# Fitting a minibinder to an RBT4-like protein

An exposed β-strand flanked by aromatic side chains poses a double chemical problem: its backbone needs hydrogen-bond partners to replace water, while the neighbouring rings need a complementary surface. The target here, a secreted RBT4-like protein from Comatulida, presented such a site.

Target sequence, possibly a single domain: MGASGNQPSESVSVYIHSIFGVCERSQYSLNVSCTNPSGDRNDFNDLRDLRKQIRDAHNYYRCLHGVPPLKLQGKLNKYAQKAAEDNARKGALMPSGGLYGENLYSSYGVPVNGLAITKFWYDKIKDYNFNYPAFSSSQFSQVVWLSSTGLGCGYIKNANEWSYIVCSYDPPGNIPTPEQFSKNVPLPLYTINNNDYI

Starting binder: MKKEQKIEIVDDGNMSVRLVTNTLDKKGQYHVVKHLAKMALESGKITEEEFEELLERVKEIPEEDYDKFEALLKEIEKILKRQ

Predicted structure:
């Protein structure tokens, strides 16, 4: 009764499917639910490990929105690495100005790990307005952008101990129309059930 | 020892800068202000002269005056968020 005016029944049904099979991560991933990345660490071993941590974190959050996983691509890794090195040389975080989608992060005095960086971008969901999407935080929306399929990331720490991370996305997200945002940034499956936000 | 105080500086685009402020010595405080001011300079939101003024201002803040340091950071954050 009252299902149209009552959100709890929708959230429970959708969440259960995403946990046990409707989020088809297991068809194209390791399980039927959205599994937190295995990177429990506050660090990373090398650039390959950092790229894997960031990819796995993206794909966890993308699973929470019912969108397909990203794949690391060598061309995007190479591009993003050059962008990170350019920023480190400037001593400033700046967009690369290219045609890929992009998220940028720098830090000082904070350990680097790929889950934490991705969470930092994703948590801008708190500022995203699903009713008026074209003017909301682009960090979050690029993480979950449905039509983006490729990911690449670069990292460098400069001589002044600043860390720079750049991730590039292809096709680019954040195409600035309400229609594009509505199509590519679906509601999170856990928003139907508020008790399950991770 | 000083408590960790994290500052998140995010423009309304795709850039995030994450800092721990209350453990910074003068060198760290200078590098933080320089990084943020450089972002403002490179995005065309301040002039070279305003950039140098920000660097002089951070040098003049006593190291333990975290309130003045954080106020300067918030001022730069507002600059970065201008259209």
């Amino acid at each position: 009764m009252g299902a149209s005016g009552n959100q709890p029944s929708e959230s429970v049904s959708v969440y259960i499917h995403s946990i046990f099979g409707v989020c088809e991560r297991s068809q194209y991933s390791l399980n039927v639910s959205c599994t937190n990345p295995s990177g429990d660490r506050n660090d990373f071993n090398d650039l390959r490990d950092l790229r894997k941590q960031i990819r796995d974190a993206h794909n966890y959050y993308r699973c929470l929105h019912g969108v397909p996983p990203l794949k690391l691509q060598g061309k995007l890794n190479k591009y993003a690495q050059k962008a990170a090195e350019d920023n480190a040389r400037k001593g400033a975080l700046m967009p690369s100005g290219g045609l890929y989608g992009e998220n940028l992060y720098s830090s000082y005095g904070v350990p680097v790990n790929g889950l934490a960086i991705t969470k930092f971008w994703y948590d801008k969901i708190k500022d995203y307005n699903f009713n008026y999407p074209a003017f909301s935080s682009s960090q979050f929306s690029q993480v979950v952008w449905l039509s983006s399929t490729g990911l690449g990331c670069g990292y460098i720490k400069n001589a002044n101990e600043w860390s720079y991370i750049v991730c590039s996305y292809d096709p680019p997200g954040n195409i600035p129309t309400p229609e594009q945002f509505s199509k590519n940034v679906p509601l999170p499956l856990y928003t139907i059930n508020n008790n399950d936000y991770i | 020892m000083k408590k960790e105080q994290k500052i998140e500086i995010v423009d309304d685009g795709n850039m995030s800068v994450r800092l721990v402020t209350n453990t910074l010595d003068k060198k760290g405080q200078y590098h933080v202000v320089k990084h943020l001011a450089k972002m403002a300079l490179e995005s065309g939101k301040i002039t070279e002269e305003e950039f140098e003024e920000l660097l002089e201002r951070v040098k003049e803040i006593p190291e333990e005056d975290y309130d003045k340091f954080e106020a300067l950071l918030k001022e730069i954050e507002k600059i970065l968020k201008r259209q």

Every structure and binding outcome described here came from computational prediction rather than measurement.

The 83-residue binder initially paired its second strand with target Leu104, Ser106 and Tyr108, and laid its first helix across target Ala92 and Trp162. All mutations were in the binder, and each variant was built from and compared with the running best.

## p.Arg18His

Binder Arg18, in the second strand, touched target Tyr105, Val110 and Phe120 and formed backbone hydrogen bonds with Ser106 and Tyr108. Following p.Arg18His, the binder was predicted to bind about as tightly as the starting design, which was retained. Histidine gave up Val110 but hydrogen-bonded to Tyr105. Keeping both aromatic contacts and both backbone bonds probably sufficed.

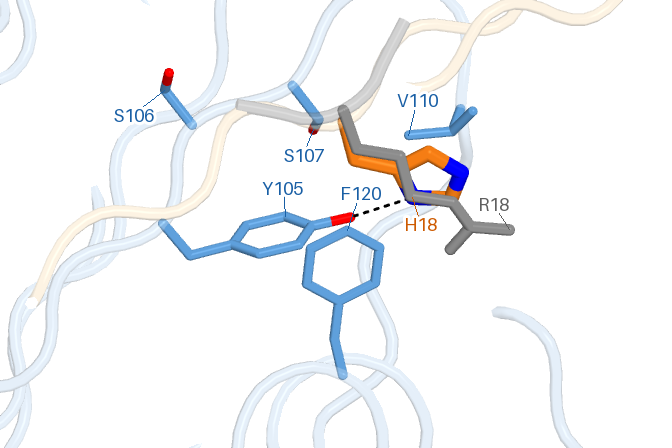
Binder p.Arg18His (old side chain gray, new orange) beside target Tyr105, Val110 and Phe120 (blue). Here and below, any dashes link polar atoms that lie close in one sampled model; the text follows the consensus of the predictions, so the two can differ.

## p.Leu19Ala + p.Val20Ala + p.Val32Trp

On the binder's second strand, Leu19 met target Trp162 and Val20 grazed Tyr108 through Val110; helical Val32 lay against Tyr108 and Trp162. With p.Leu19Ala + p.Val20Ala + p.Val32Trp, engagement was expected to be severely impaired. No reliable pose emerged. Lost strand packing or crowding by tryptophan could have been responsible.

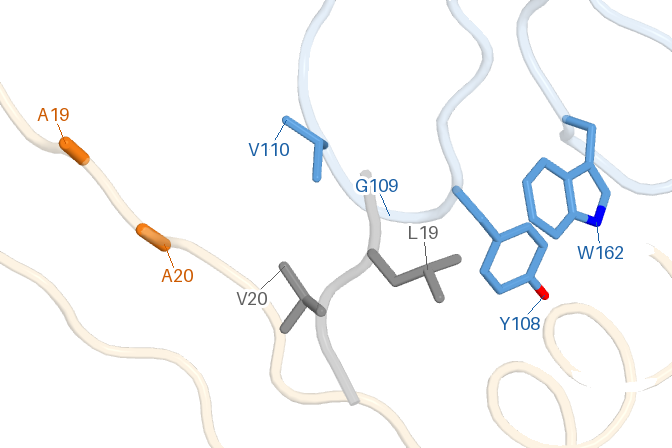
Binder p.Leu19Ala + p.Val20Ala, overlaid on the earlier pose, near target Tyr108, Val110 and Trp162.

## p.Ile9Thr

Binder Ile9, in the first strand, had no steady target contact. The predicted outcome of p.Ile9Thr was a large improvement, making this the running best. Thr9 settled against target Phe120 and binder Ile7 reached Val110, although binder Arg18 lost Val110 and nearby loop contacts shifted. The smaller, more polar threonine may have let the strand sit more comfortably against the target.

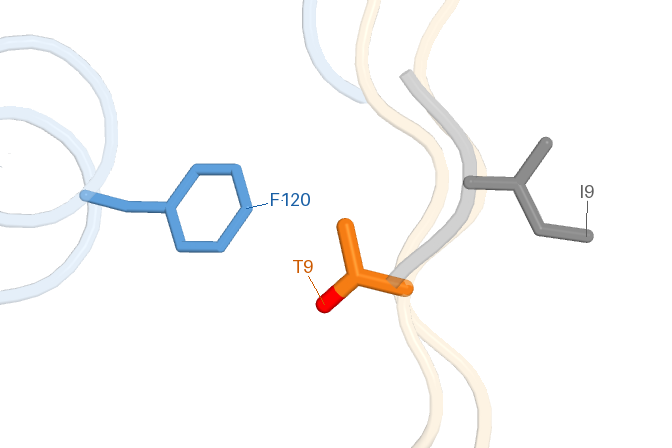
Binder p.Ile9Thr beside target Phe120.

## p.His31Arg

Binder His31, in the first helix, rested on target Asn160. Following p.His31Arg, the binder was predicted to bind more tightly, and the mutation was carried forward. Arginine added Tyr108 packing, a hydrogen bond to Asn160 and a backbone hydrogen bond to Trp162, while binder His35 lost its bond to Ser106. Engaging both aromatic residues plausibly steadied the helix.

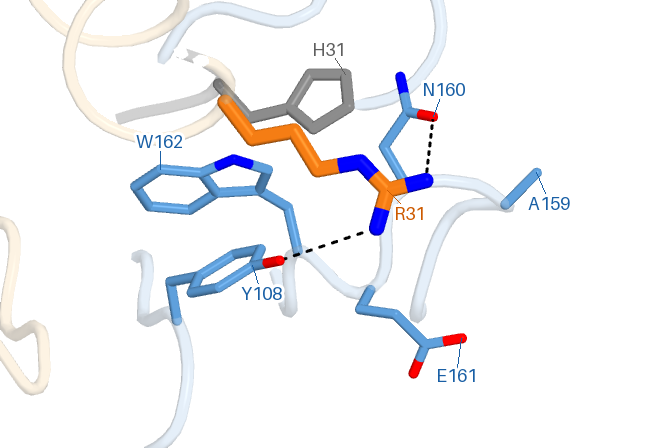
Binder p.His31Arg among target Tyr108, Asn160 and Trp162.

## p.Thr9Val + p.Thr21Val + p.Arg31Asn

Binder Thr9 touched target Phe120, loop residue Thr21 had no steady partner, and Arg31 engaged Tyr108, Asn160 and Trp162. If the binder took on p.Thr9Val + p.Thr21Val + p.Arg31Asn, its modelled engagement was greatly impaired. Neither valine held a target contact, Asn31 only brushed Trp162, and binder Ile7 left Val110. Losses on both strand and helix may have contributed, but their shares could not be separated.

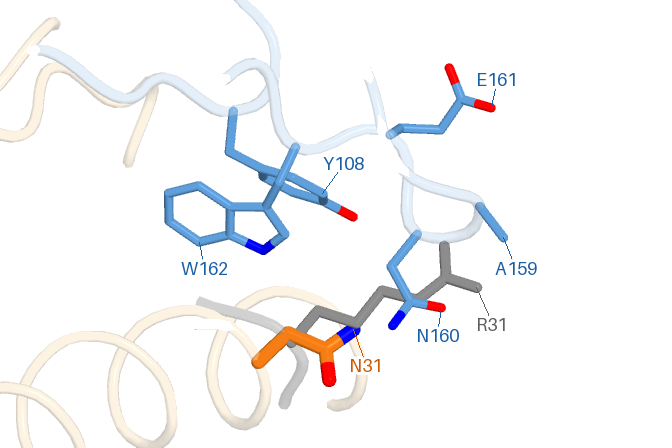
Binder p.Arg31Asn near target Tyr108, Asn160 and Trp162.

## p.His35Val

The binder's helical His35 nestled among target Gly91, Ala92, Leu93, Trp162 and Tyr164, hydrogen-bonding to the last. The computed outcome of p.His35Val was a large loss. Valine kept only Gly91 and Trp162, and binder Asn14 lost its hydrogen bonds to Glu102 and Leu104. A short hydrocarbon apparently replaced neither the reach nor the polarity of the imidazole ring.

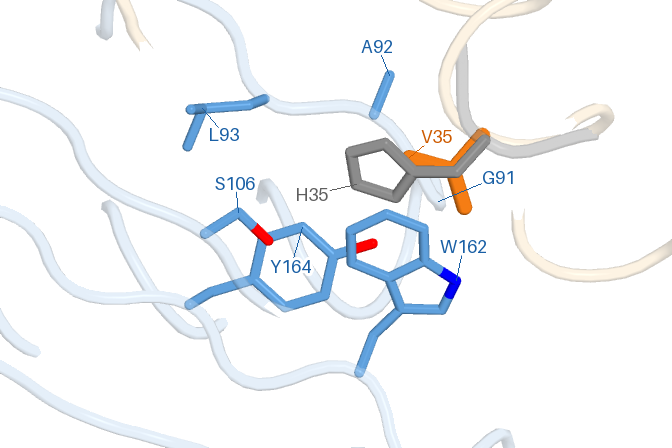
Binder p.His35Val among target Gly91, Ala92, Trp162 and Tyr164.

## p.Leu19Met + p.Thr21Val + p.Lys38Gln

Binder Leu19 now only skimmed target Tyr108, Val110 and Trp162; Thr21 lacked a steady contact, and helical Lys38 touched Ala92. Following p.Leu19Met + p.Thr21Val + p.Lys38Gln, binding was predicted to be tighter, and all three entered the running best. Met19 lay against Trp162, Gln38 covered Gly91 and Ala92, and binder His35 regained its Ser106 bond. Val21 remained unengaged. Flexible methionine and neutral glutamine may have fitted better, though no mutation was tested alone.

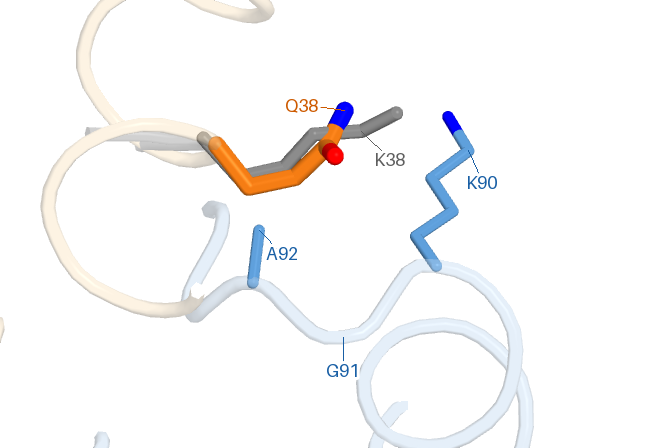
Binder p.Lys38Gln beside target Lys90, Gly91 and Ala92.

## p.Val20Pro

Binder Val20 paired its backbone with target Tyr108 and touched Gly109. With p.Val20Pro, engagement was expected to be sharply impaired. The binder could not be placed reliably. Proline lacks an amide hydrogen and constrains the backbone, so it probably disrupted strand pairing.

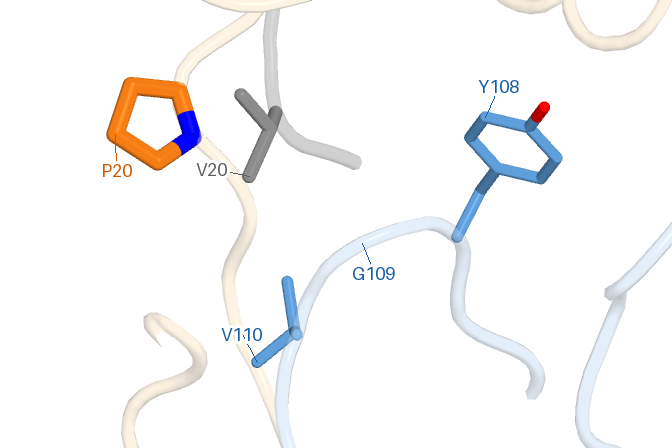
Binder p.Val20Pro, overlaid on the earlier pose, beside target Tyr108, Gly109 and Val110.

## p.Val20Ala + p.Val32Asn + p.Glu42Leu

Binder Val20 paired with target Tyr108, Val32 contacted Tyr108 and Trp162, and helical Glu42 rested on Met94. The predicted outcome of p.Val20Ala + p.Val32Asn + p.Glu42Leu was a large loss. No dependable arrangement was found. Burying a polar amide against two aromatic rings was one possible cost, and alanine's weaker strand preference another.

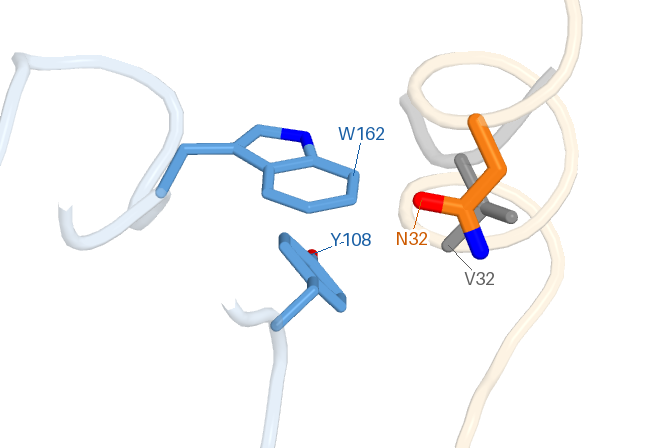
Binder p.Val32Asn, overlaid on the earlier pose, beside target Tyr108 and Trp162.

## p.Arg18Met

Binder Arg18 still lay across target Tyr105 and Phe120, with backbone bonds to Ser106 and Tyr108. Following p.Arg18Met, the binder was predicted to bind far less tightly. Methionine kept both aromatic contacts but lost the Tyr108 bond; binder Thr9 also left Phe120, and Asn14 lost its bond to Gln139. A polar side chain here may have helped keep the strands aligned.

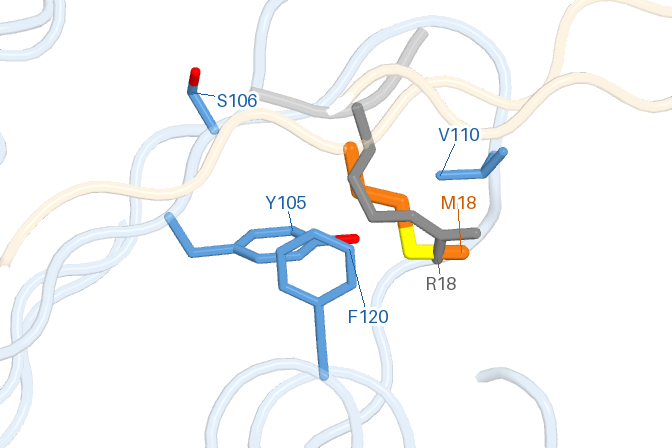
Binder p.Arg18Met near target Tyr105, Ser106 and Phe120.

## p.Ile7Val + p.Gln38Met + p.Glu42Phe

In the binder's first strand, Ile7 touched target Val110, while Gln38 met Gly91 and Ala92 and Glu42 met Met94. If the binder took on p.Ile7Val + p.Gln38Met + p.Glu42Phe, its computed engagement was greatly impaired. The pose changed: Phe42 lay on target Pro68 and Pro69, Met38 grazed target Gly66 and Pro68, and Val7 had no steady partner. The more hydrophobic helix may have favored a different patch.

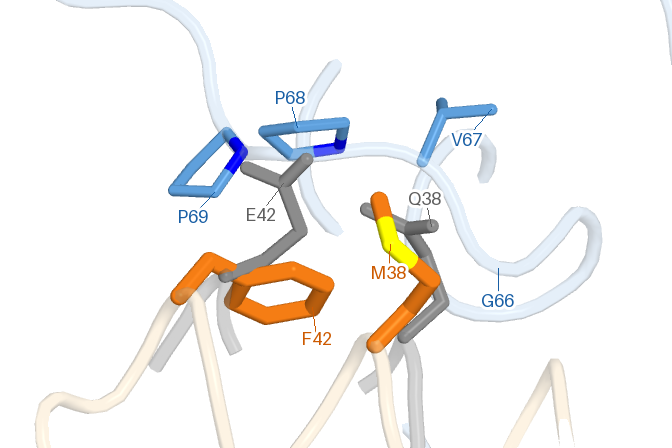
Binder p.Gln38Met + p.Glu42Phe near target Gly66, Pro68 and Pro69, with the old binder overlaid on the new pose.

## p.Arg31Gln

Binder Arg31 at this stage touched target Tyr108 and Asn160, its backbone bonding to Trp162. The predicted outcome of p.Arg31Gln was essentially no change, so arginine stayed. Glutamine reproduced all these contacts, suggesting that positive charge was dispensable.

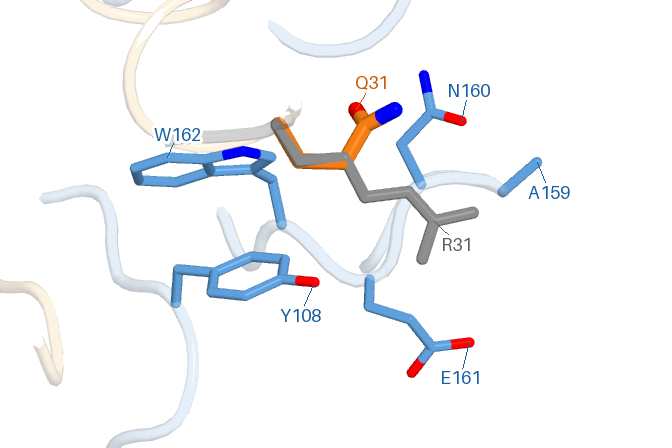
Binder p.Arg31Gln among target Tyr108, Asn160 and Trp162.

## p.Met15Tyr + p.Val17Ile + p.Arg18Tyr

Along the binder's second strand, Met15 fitted against target Leu93, Met94, Pro95 and Leu104, Val17 against Trp162, and Arg18 against Tyr105 and Phe120. Following p.Met15Tyr + p.Val17Ile + p.Arg18Tyr, binding was predicted to be far weaker. No trustworthy pose resulted. Bulkier, less adaptable side chains might have kept the backbones apart, but no single cause was isolated.

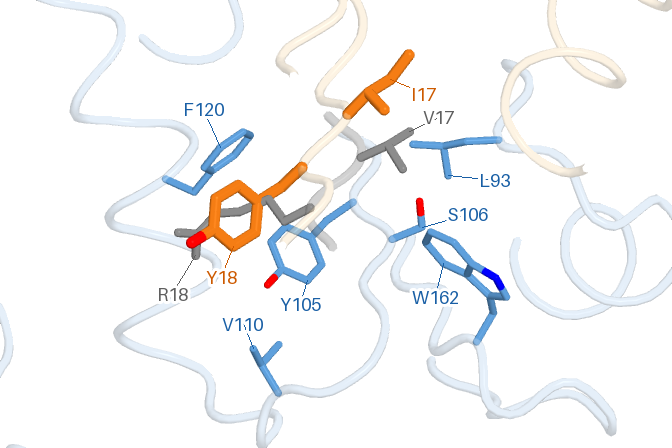
Binder p.Val17Ile + p.Arg18Tyr with target Tyr105, Phe120 and Trp162.

## p.Asp11Val + p.Val20Lys + p.Glu42Arg

Binder Asp11, in the first strand, formed a salt bridge with target Lys124; Val20 engaged Tyr108 and Gly109, and Glu42 touched Met94. With p.Asp11Val + p.Val20Lys + p.Glu42Arg, engagement was expected to be strongly impaired. Lys20 preserved valine's contacts, but Val11 exchanged the salt bridge for packing against Phe120 and Lys124, and Arg42 brought positive charge close to target Lys90. Poorer charge complementarity was a likely explanation.

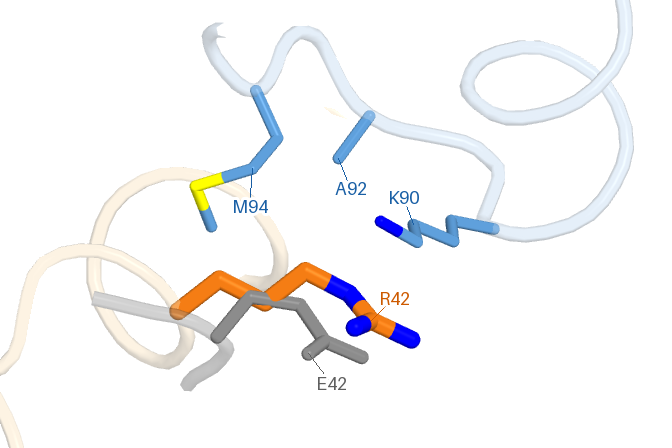
Binder p.Glu42Arg beside target Lys90, Ala92 and Met94.

## p.Val32Ile

The binder's helical Val32 sat against target Tyr108 and Trp162. The modelled outcome of p.Val32Ile was a large loss. One extra methylene group left the binder without a well-defined placement, suggesting very little spare room beside these rings.

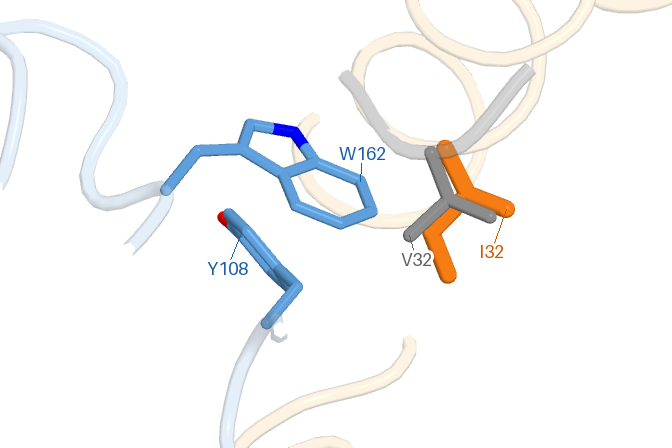
Binder p.Val32Ile, overlaid on the earlier pose, beside target Tyr108 and Trp162.

## p.Arg31Ser

Binder Arg31 contacted target Tyr108, Asn160 and Trp162. Following p.Arg31Ser, the binder was predicted to bind about as tightly as the running best, which stood. Serine lost Asn160 but touched Tyr108 and hydrogen-bonded to Trp162. Those two partners seemed to matter more than side-chain length.

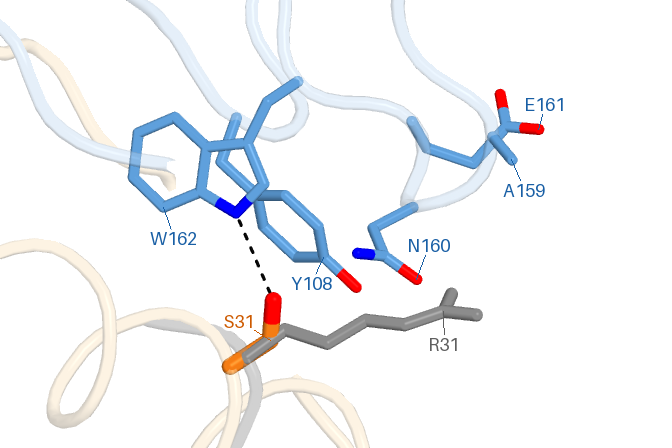
Binder p.Arg31Ser near target Tyr108, Asn160 and Trp162.

## p.Gln38Leu

Binder Gln38 covered target Gly91 and Ala92. If the binder took on p.Gln38Leu, its predicted engagement was roughly preserved, and glutamine was kept. Leucine covered the same residues, while binder Glu42 gained contact with Lys90. This position apparently did not require an amide.

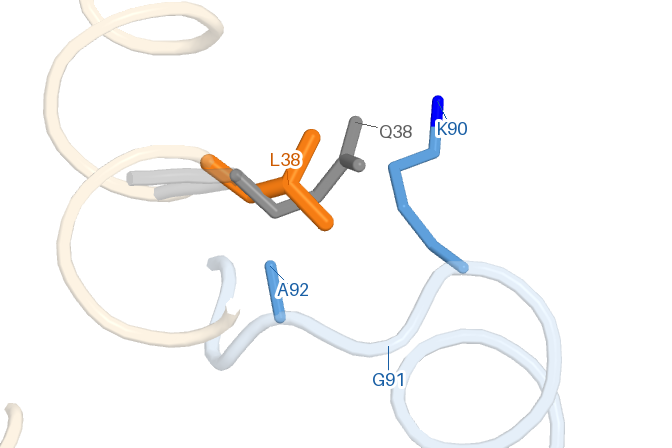
Binder p.Gln38Leu beside target Lys90, Gly91 and Ala92.

## The design and its interface

The best design carried p.Ile9Thr + p.Leu19Met + p.Thr21Val + p.His31Arg + p.Lys38Gln. It was predicted to engage the target far better than the starting binder, through a confidently modelled interface.

Final binder: MKKEQKIETVDDGNMSVRMVVNTLDKKGQYRVVKHLAQMALESGKITEEEFEELLERVKEIPEEDYDKFEALLKEIEKILKRQ

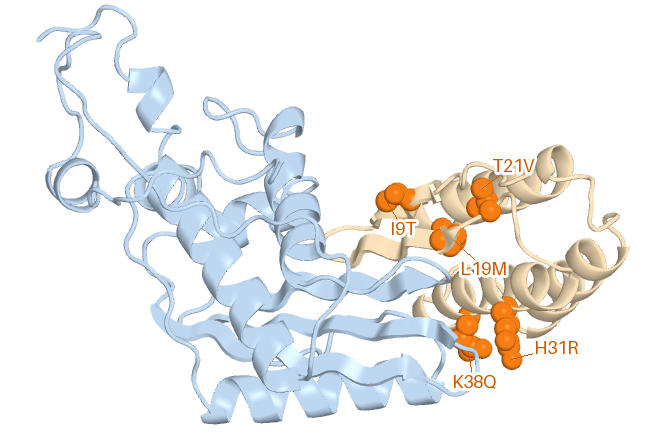
The final complex, with the target pale blue, the binder pale orange and the mutated side chains as orange spheres.

The predictions favored backbone pairing of binder residues 14 to 20 with target Leu104, Ser106 and Tyr108. Nonpolar binder Met15, Val17 and Met19 accompanied this pairing, with arginine or histidine at 18 facing target Tyr105 and Phe120, and threonine at 9 meeting Phe120. On the binder's helix, they favored compact valine at 32, hydrogen-bonding histidine at 35, and arginine, glutamine or serine at 31 to engage target Tyr108 and Trp162. Position 38 accepted glutamine or leucine.

The predictions most clearly argued against proline at binder position 20, methionine at 18, added bulk at 32 and valine at 35. More tentatively, since the evidence came from combined mutations, they favored keeping binder Asp11 and Glu42 acidic near the target's lysines and avoiding large hydrophobic side chains at 42.